The binder in this series, a nanobody, covers a surface of a MoaF-like domain-containing protein built mostly from beta strands, where small and nonpolar side chains lie among charged ones. Every structure and binding outcome described here is computed, not measured.

Target sequence: MNASTRRPPFAGKTFEVRYDGLTALNAYDEDGRHMRYAITDGPYAGATGEVEYTWQPVAADTYAIAWQEADRATVVHIDDFAAGTSRTFFTAASLDFHRLDGSLRAV

Starting nanobody: ELQLVESGGGLVQAGGSLTVSCAASGRTISGNPVAWSRQAPGKERELVAGIFFKDVTVYADTVKGRFTISRDNAKNTLYLQMNSLKPEDTAMYYCAAQPPPRSRGRSEFQYWGQGTQVTVSG

Folding the sequences together gives this model.
């Protein structure tokens, strides 16, 4: 049985994620496959993007959410929507590896 | 091509209010991400307020509760209402817009106005 993988409970919702030196909006489309983001604070403020993501429940209200950017940068979120926390593993196209811990809230 | 022209800047006393406007021509700004950014002398440009997808508005922490961004689609004009102004708000204020969204990929603010100066004294 796989009802949780058809459409994640965060589909159709928009969240603000805040890390040290980076704030973004993540808007998950209703289709459960596409997400649009806007960087709202930090060195990349003003950038937006649209990605196709994959996702997996990893605990109650906690999801792994992953995508790859057009330049092959790779992003994995571990997001706890109940606790309002986000941990992100980001490998840039340059292969620089970043770990970001921060907060997540519905907007 | 989309052109953006800011107006309404000026000198205002601390605690005062000011509205800056951004007239767009050549193409509609309706449905596209739009923003106000500012740059003080010797500082990096920073995003002050924006209207993004699904008309979600965002504000820099330093202006939340004091500034309001709005867009009048019929006039093709973006506004920033600034209240409770502080000397730290002194900067050149720029209007910015993105091109229409693509199906996938990244976009940045490509269209910028020349800026309007806001100076807060006192």

Numbering is sequential along each chain, with no antibody scheme. Each step makes one substitution in the current lead, the best design so far, and only improvements carry forward.

## Step 1: Phe52

Problem: The starting design has no reliably predicted pose, so the contacts of its CDR2 residue Phe52 are unknown. Does binding get worse or better with phenylalanine 52 to tryptophan?

Solution: Worse, the prediction says. The pose remains uncertain, so no contact explains why.

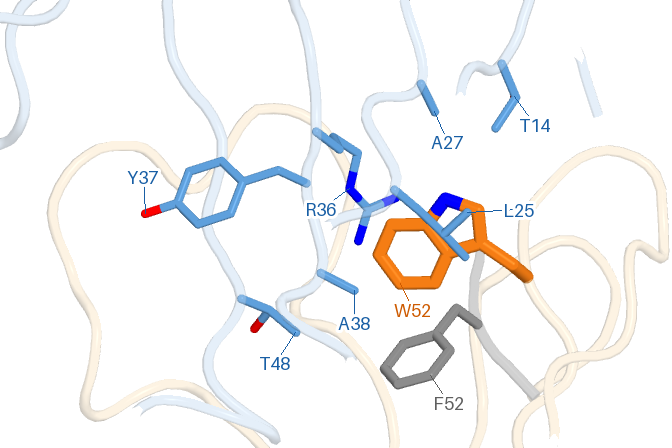
Phenylalanine 52 (gray) to tryptophan (orange), with target residues including Leu25, Ala38 and Thr48 in blue. Dashes in these pictures mark polar contacts in a single prediction; the text counts only contacts that most of the models share.

## Step 2: Arg106

Problem: Arg106, in the binder's CDR3, also has no known partners. Does arginine 106 to histidine bind less well than the current lead?

Solution: Yes, predicted binding is weaker. Losing the positive charge may matter, but the variant cannot be placed reliably.

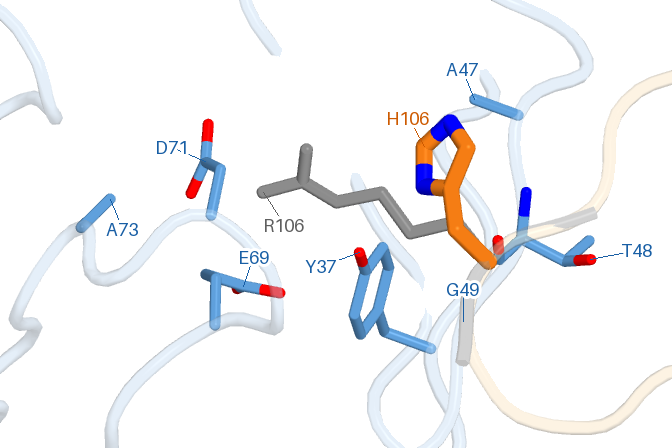
Arginine 106 to histidine, near target Tyr37, Glu69 and Asp71.

## Step 3: Arg104

Problem: The contacts of CDR3's Arg104 are equally unclear. Does arginine 104 to leucine weaken or strengthen the association?

Solution: It is predicted to do neither, and the pose stays unresolved.

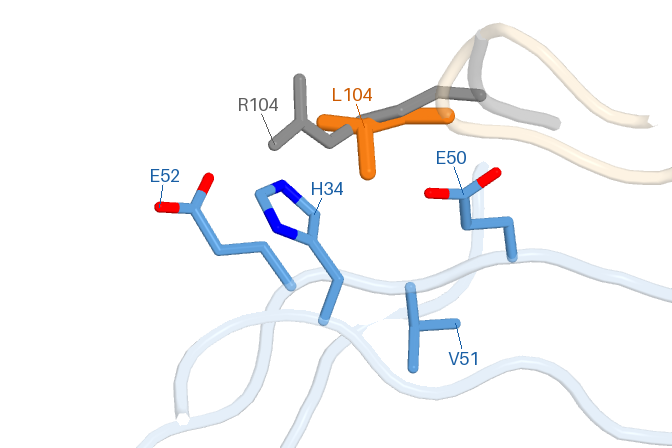
Arginine 104 to leucine, near target His34, Glu50 and Glu52.

## Step 4: Phe53

Problem: Phe53 is another CDR2 aromatic without established contacts. Does phenylalanine 53 to arginine strengthen the binder's hold?

Solution: No, computed binding gets weaker. A charge may suit this spot less than a ring, though no dependable pose confirms it.

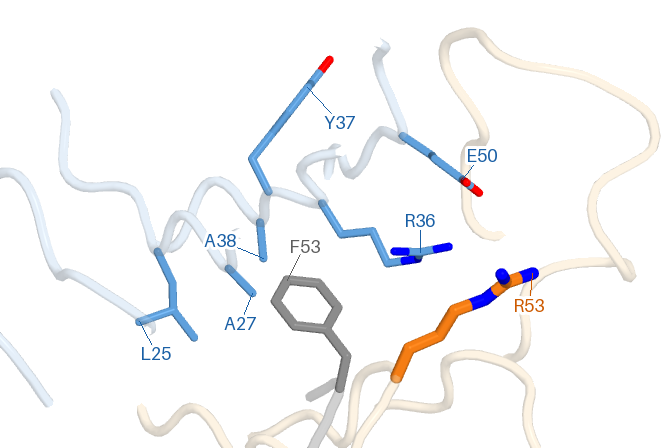
Phenylalanine 53 to arginine, near target Leu25, Arg36 and Tyr37.

## Step 5: Ser107

Problem: What CDR3's Ser107 touches is uncertain. Does binding get worse or better with serine 107 to isoleucine?

Solution: Most likely neither, by prediction, so serine stays. Ile107 hydrogen-bonds through its backbone to target Thr48, which probably asks little of the side chain.

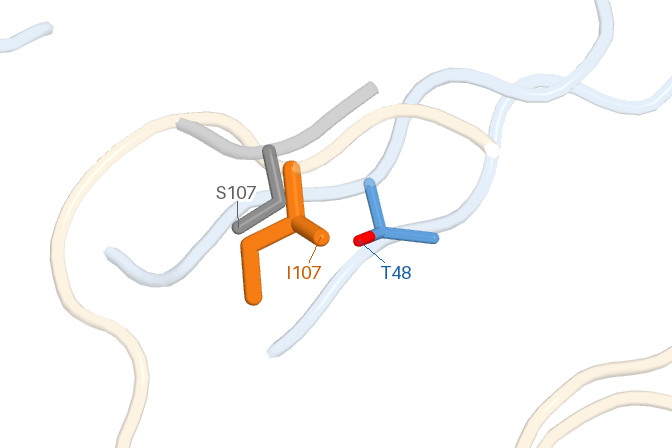
Serine 107 to isoleucine, beside target Thr48.

## Step 6: Val58

Problem: The lead is still the starting design, with CDR2's Val58 unplaced. Does valine 58 to threonine bind less well?

Solution: No, it is predicted to bind better and becomes the current lead. Thr58 rests against target Leu25 and Thr40. Threonine keeps valine's branched shape but brings a hydroxyl, plausibly suiting this partly polar patch.

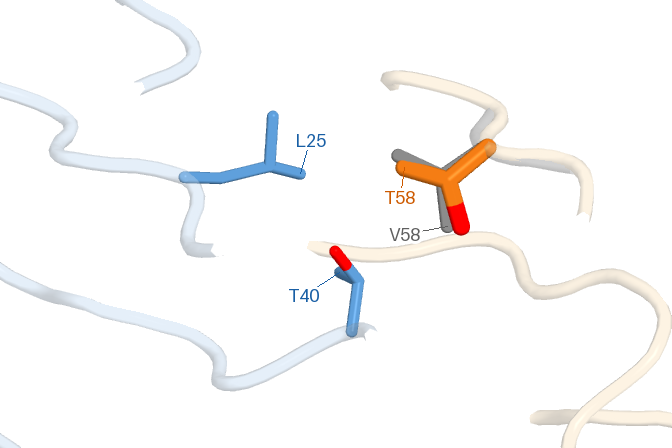
Valine 58 to threonine, beside target Leu25 and Thr40.

## Step 7: Phe52

Problem: In the new lead, Phe52 lies against target Leu25, Ala38, Thr40 and Thr48. Does phenylalanine 52 to aspartate weaken or strengthen the association?

Solution: It greatly weakens the modelled association, and the pose becomes unreliable. A short, charged side chain probably cannot cover this uncharged patch.

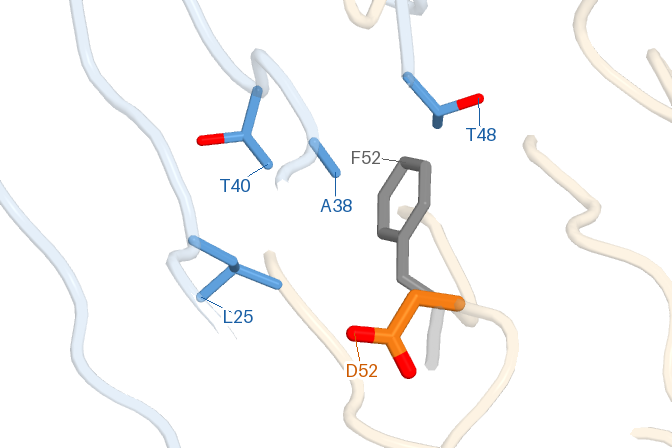
Phenylalanine 52 to aspartate, laid onto the earlier design's pose, with target Leu25, Ala38, Thr40 and Thr48.

## Step 8: Gly105

Problem: CDR3's Gly105 shares a backbone-to-backbone hydrogen bond with target Glu50. Does glycine 105 to asparagine strengthen the hold?

Solution: No, predicted binding stays roughly where it was. Asn105 loses that bond and only grazes target Gly49 and Ala70, suggesting the bond is dispensable.

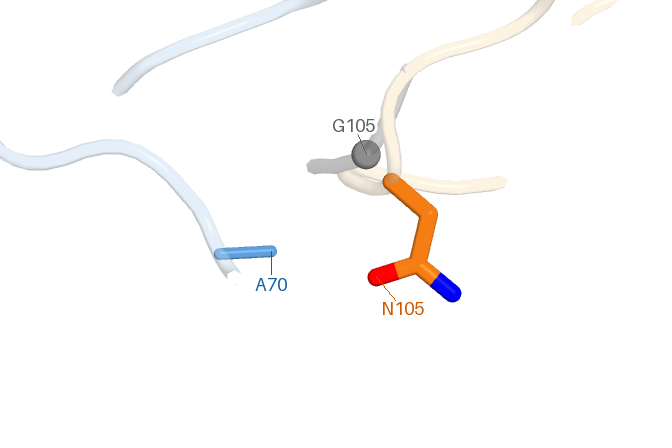
Glycine 105 to asparagine, near target Ala70.

## Step 9: Ser103

Problem: CDR3's Ser103 just brushes target Glu50. Does binding get worse or better with serine 103 to arginine?

Solution: Better, by prediction, and this becomes the current lead. Arg103 hydrogen-bonds to target His34, while binder Arg104 gains a backbone hydrogen bond to target Glu50. Arginine's reach likely helps.

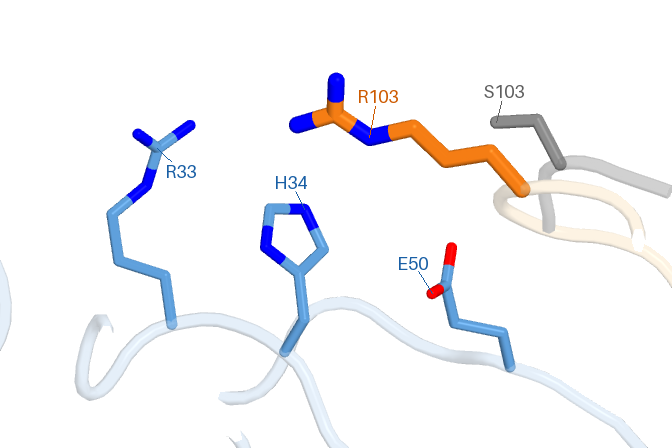
Serine 103 to arginine, near target Arg33, His34 and Glu50.

## Step 10: Phe52

Problem: Binder Phe52 still covers target Leu25, Ala38, Thr40 and Thr48. Does phenylalanine 52 to leucine bind less well than the current lead?

Solution: Yes, predicted binding is far weaker, with no trustworthy pose. Being nonpolar is apparently not enough, and the patch may need a broad, flat ring.

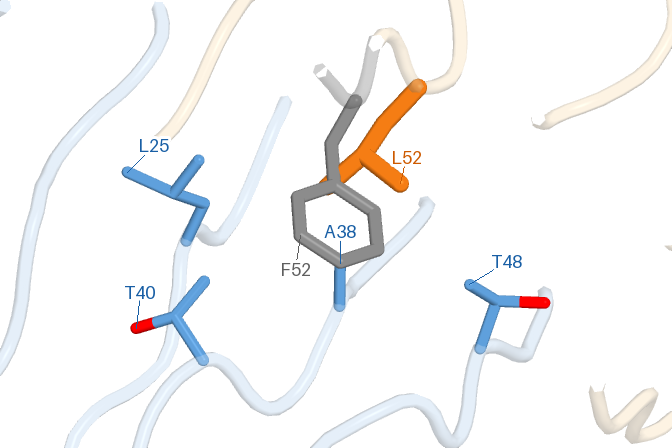
Phenylalanine 52 to leucine, with target Leu25, Ala38, Thr40 and Thr48.

## Step 11: Asn32

Problem: CDR1's Asn32 makes no consistent contact with the target. Does asparagine 32 to serine weaken or strengthen the association?

Solution: Neither, as modelled. Binder Arg103 gains packing against target His34, but Ser32 finds no lasting partner, probably explaining the indifference.

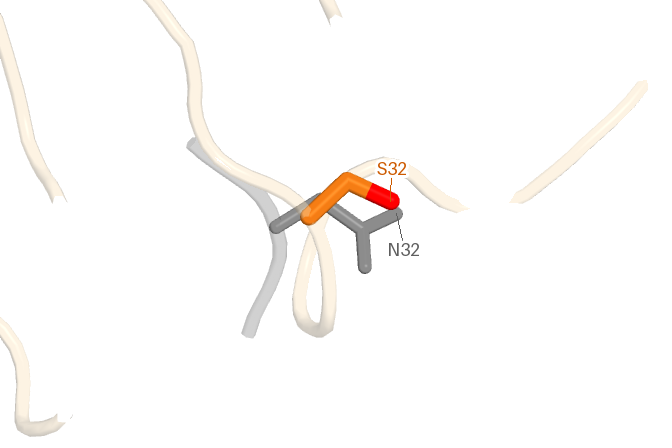
Asparagine 32 to serine, with no target residue close enough to draw.

## Step 12: Lys54

Problem: CDR2's Lys54 hydrogen-bonds to the backbone of target Gly12. Does lysine 54 to phenylalanine strengthen the hold?

Solution: No, computed binding gets much weaker. Phe54 leans on target Ala27, which seems a poor trade for lysine's charged, hydrogen-bonding tip.

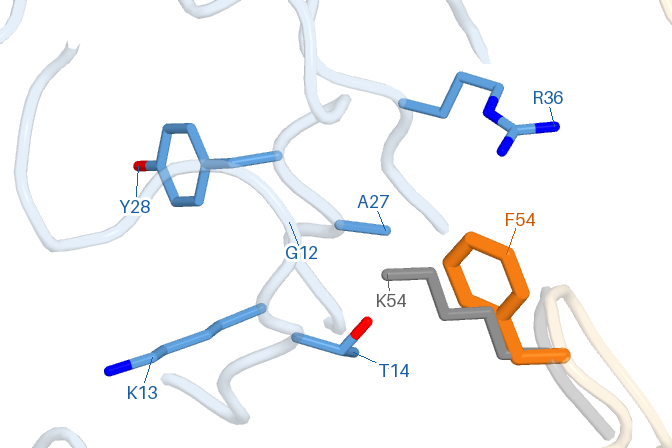
Lysine 54 to phenylalanine, near target Gly12, Thr14 and Ala27.

## Step 13: Arg103

Problem: Binder Arg103 hydrogen-bonds to target His34. Does binding get worse or better with arginine 103 to asparagine?

Solution: Worse, the prediction indicates. Asn103 keeps no stable contact with the target. Like serine, it is polar but probably too short.

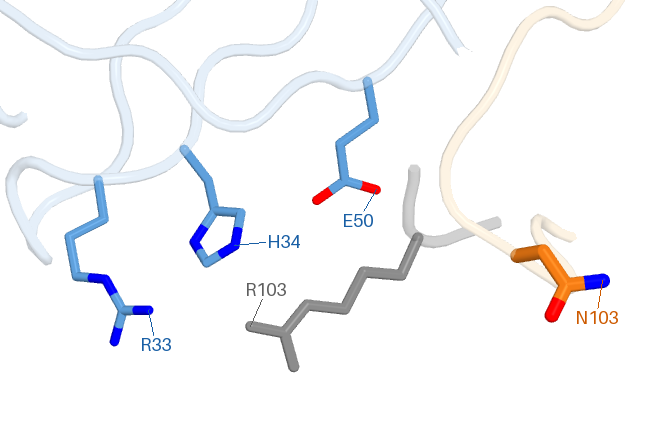
Arginine 103 to asparagine, near target Arg33, His34 and Glu50.

## Step 14: Phe52

Problem: The current lead carries Thr58 and Arg103, with Phe52 against target Leu25, Ala38, Thr40 and Thr48. Does phenylalanine 52 to tryptophan bind less well here?

Solution: No, it is predicted to bind better and takes the lead. Trp52 meets the same four residues, perhaps covering them more fully. The same substitution hurt in step 1, so the larger ring may pay off only once the surrounding interface is settled.

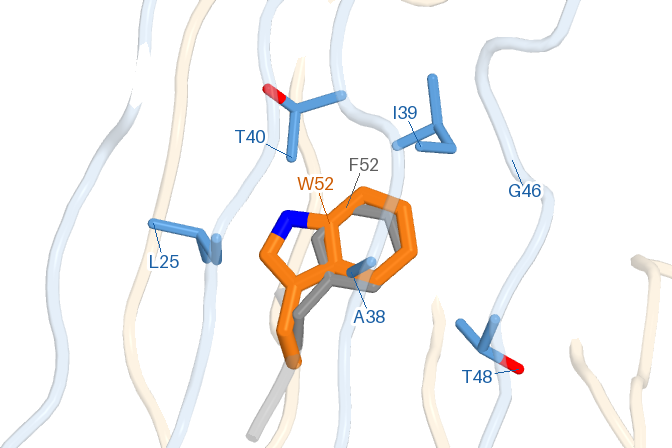
Phenylalanine 52 to tryptophan, with target Leu25, Ala38, Thr40 and Thr48.

## Step 15: Trp52

Problem: Binder Trp52 now occupies that four-residue patch. Does tryptophan 52 to tyrosine weaken or strengthen the association?

Solution: It weakens the predicted association. Tyr52 keeps the same partners, while binder Val56 gains contact with target Val107 and framework Leu47 leaves target Thr40. The smaller ring or its hydroxyl may fit less well, but the contacts do not settle it.

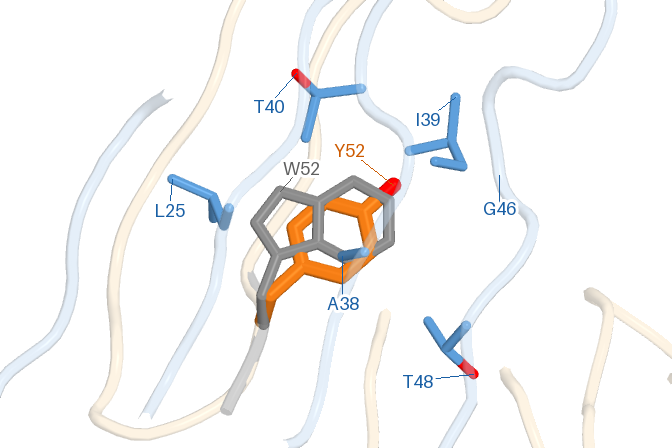
Tryptophan 52 to tyrosine, with target Leu25, Ala38, Thr40 and Thr48.

## Step 16: Val56

Problem: CDR2's Val56 sits against target Leu25. Does valine 56 to isoleucine strengthen the hold?

Solution: Yes, computed binding strengthens, giving a new lead. Ile56 touches both Thr14 and Leu25 of the target, and binder Lys54 gains a hydrogen bond to that threonine. Binder Leu47 loses target Thr40, but the fit afforded by one extra carbon appears to outweigh this.

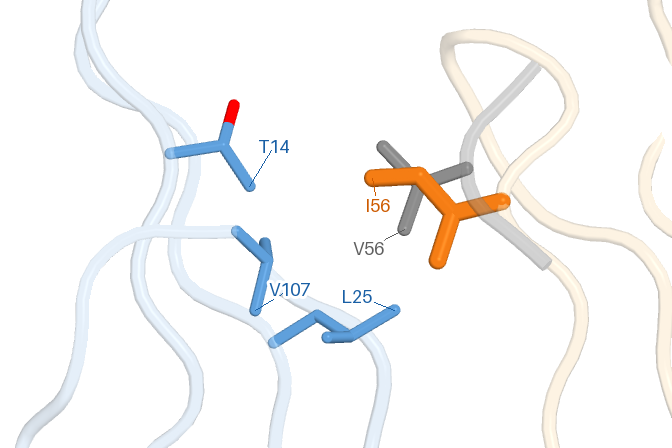
Valine 56 to isoleucine, near target Thr14, Leu25 and Val107.

## Step 17: Arg104

Problem: Binder Arg104 makes a backbone hydrogen bond to target Glu50 and a salt bridge with target Glu52. Does binding get worse or better with arginine 104 to lysine?

Solution: Neither, by prediction, so arginine stays. Lys104 keeps only the backbone bond. Since leucine was also tolerated in step 3, the salt bridge probably adds little.

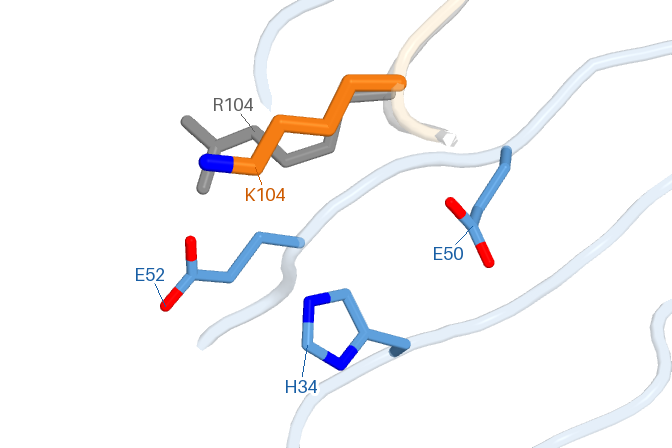
Arginine 104 to lysine, near target His34, Glu50 and Glu52.

## Step 18: Gln98

Problem: CDR3's Gln98 hydrogen-bonds to the backbone of target Gly46 and to target Thr48, which it also presses against. Does glutamine 98 to asparagine bind less well?

Solution: Yes, predicted binding is far weaker. Asn98 keeps the Gly46 bond, but both it and binder Trp52 lose Thr48, and binder Lys54 ends up near the target's similarly charged Arg36. One carbon shorter, the side chain apparently cannot span both partners.

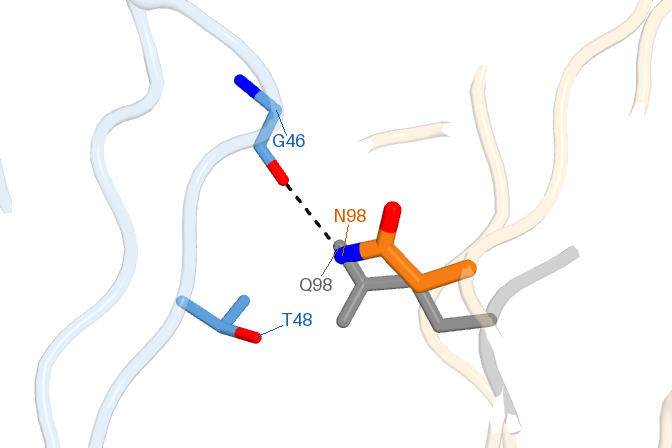
Glutamine 98 to asparagine, beside target Gly46 and Thr48.

## What this target wants

The best design comes from step 16 and combines valine 58 to threonine, serine 103 to arginine, phenylalanine 52 to tryptophan and valine 56 to isoleucine. It is predicted to bind far better than the start, with a confidently modelled interface.

Final nanobody: ELQLVESGGGLVQAGGSLTVSCAASGRTISGNPVAWSRQAPGKERELVAGIWFKDITTYADTVKGRFTISRDNAKNTLYLQMNSLKPEDTAMYYCAAQPPPRRRGRSEFQYWGQGTQVTVSG

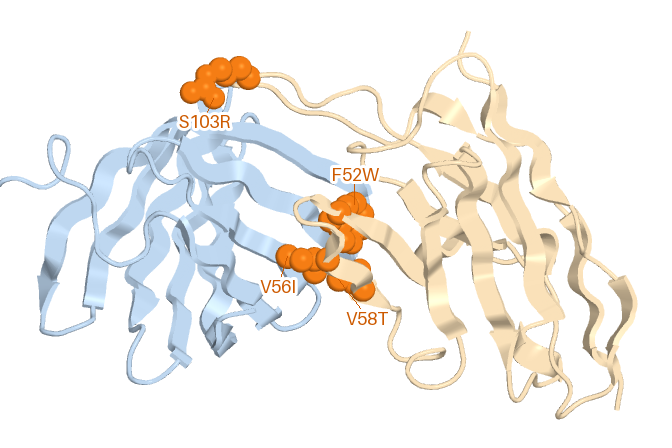
The whole final complex, with the target pale blue, the binder pale orange and side chains that differ from the start as orange spheres.

The predictions favor a CDR2 that covers the strands around target Leu25, Ala38 and Thr40. That means threonine at binder position 58, isoleucine at 56 and a large aromatic at 52, preferably tryptophan once Thr58 and Arg103 are present. Alongside them, Phe53 spreads over target Leu25, Ala27 and Arg36 through Ala38, and Lys54 supplies a hydrogen bond.

In CDR3, they favor polar side chains with reach: glutamine at 98 to bridge target Gly46 and Thr48, and arginine at 103, which in the final model rests on target Glu50 instead of bonding to His34. Binder Arg106 forms salt bridges with target Glu69 and Asp71. Binder positions 32, 104, 105 and 107 tolerate the substitutions tried.

The predictions argue against a nonaromatic residue at 52, arginine at 53, phenylalanine at 54, histidine at 106, and shorter side chains at 98 or 103.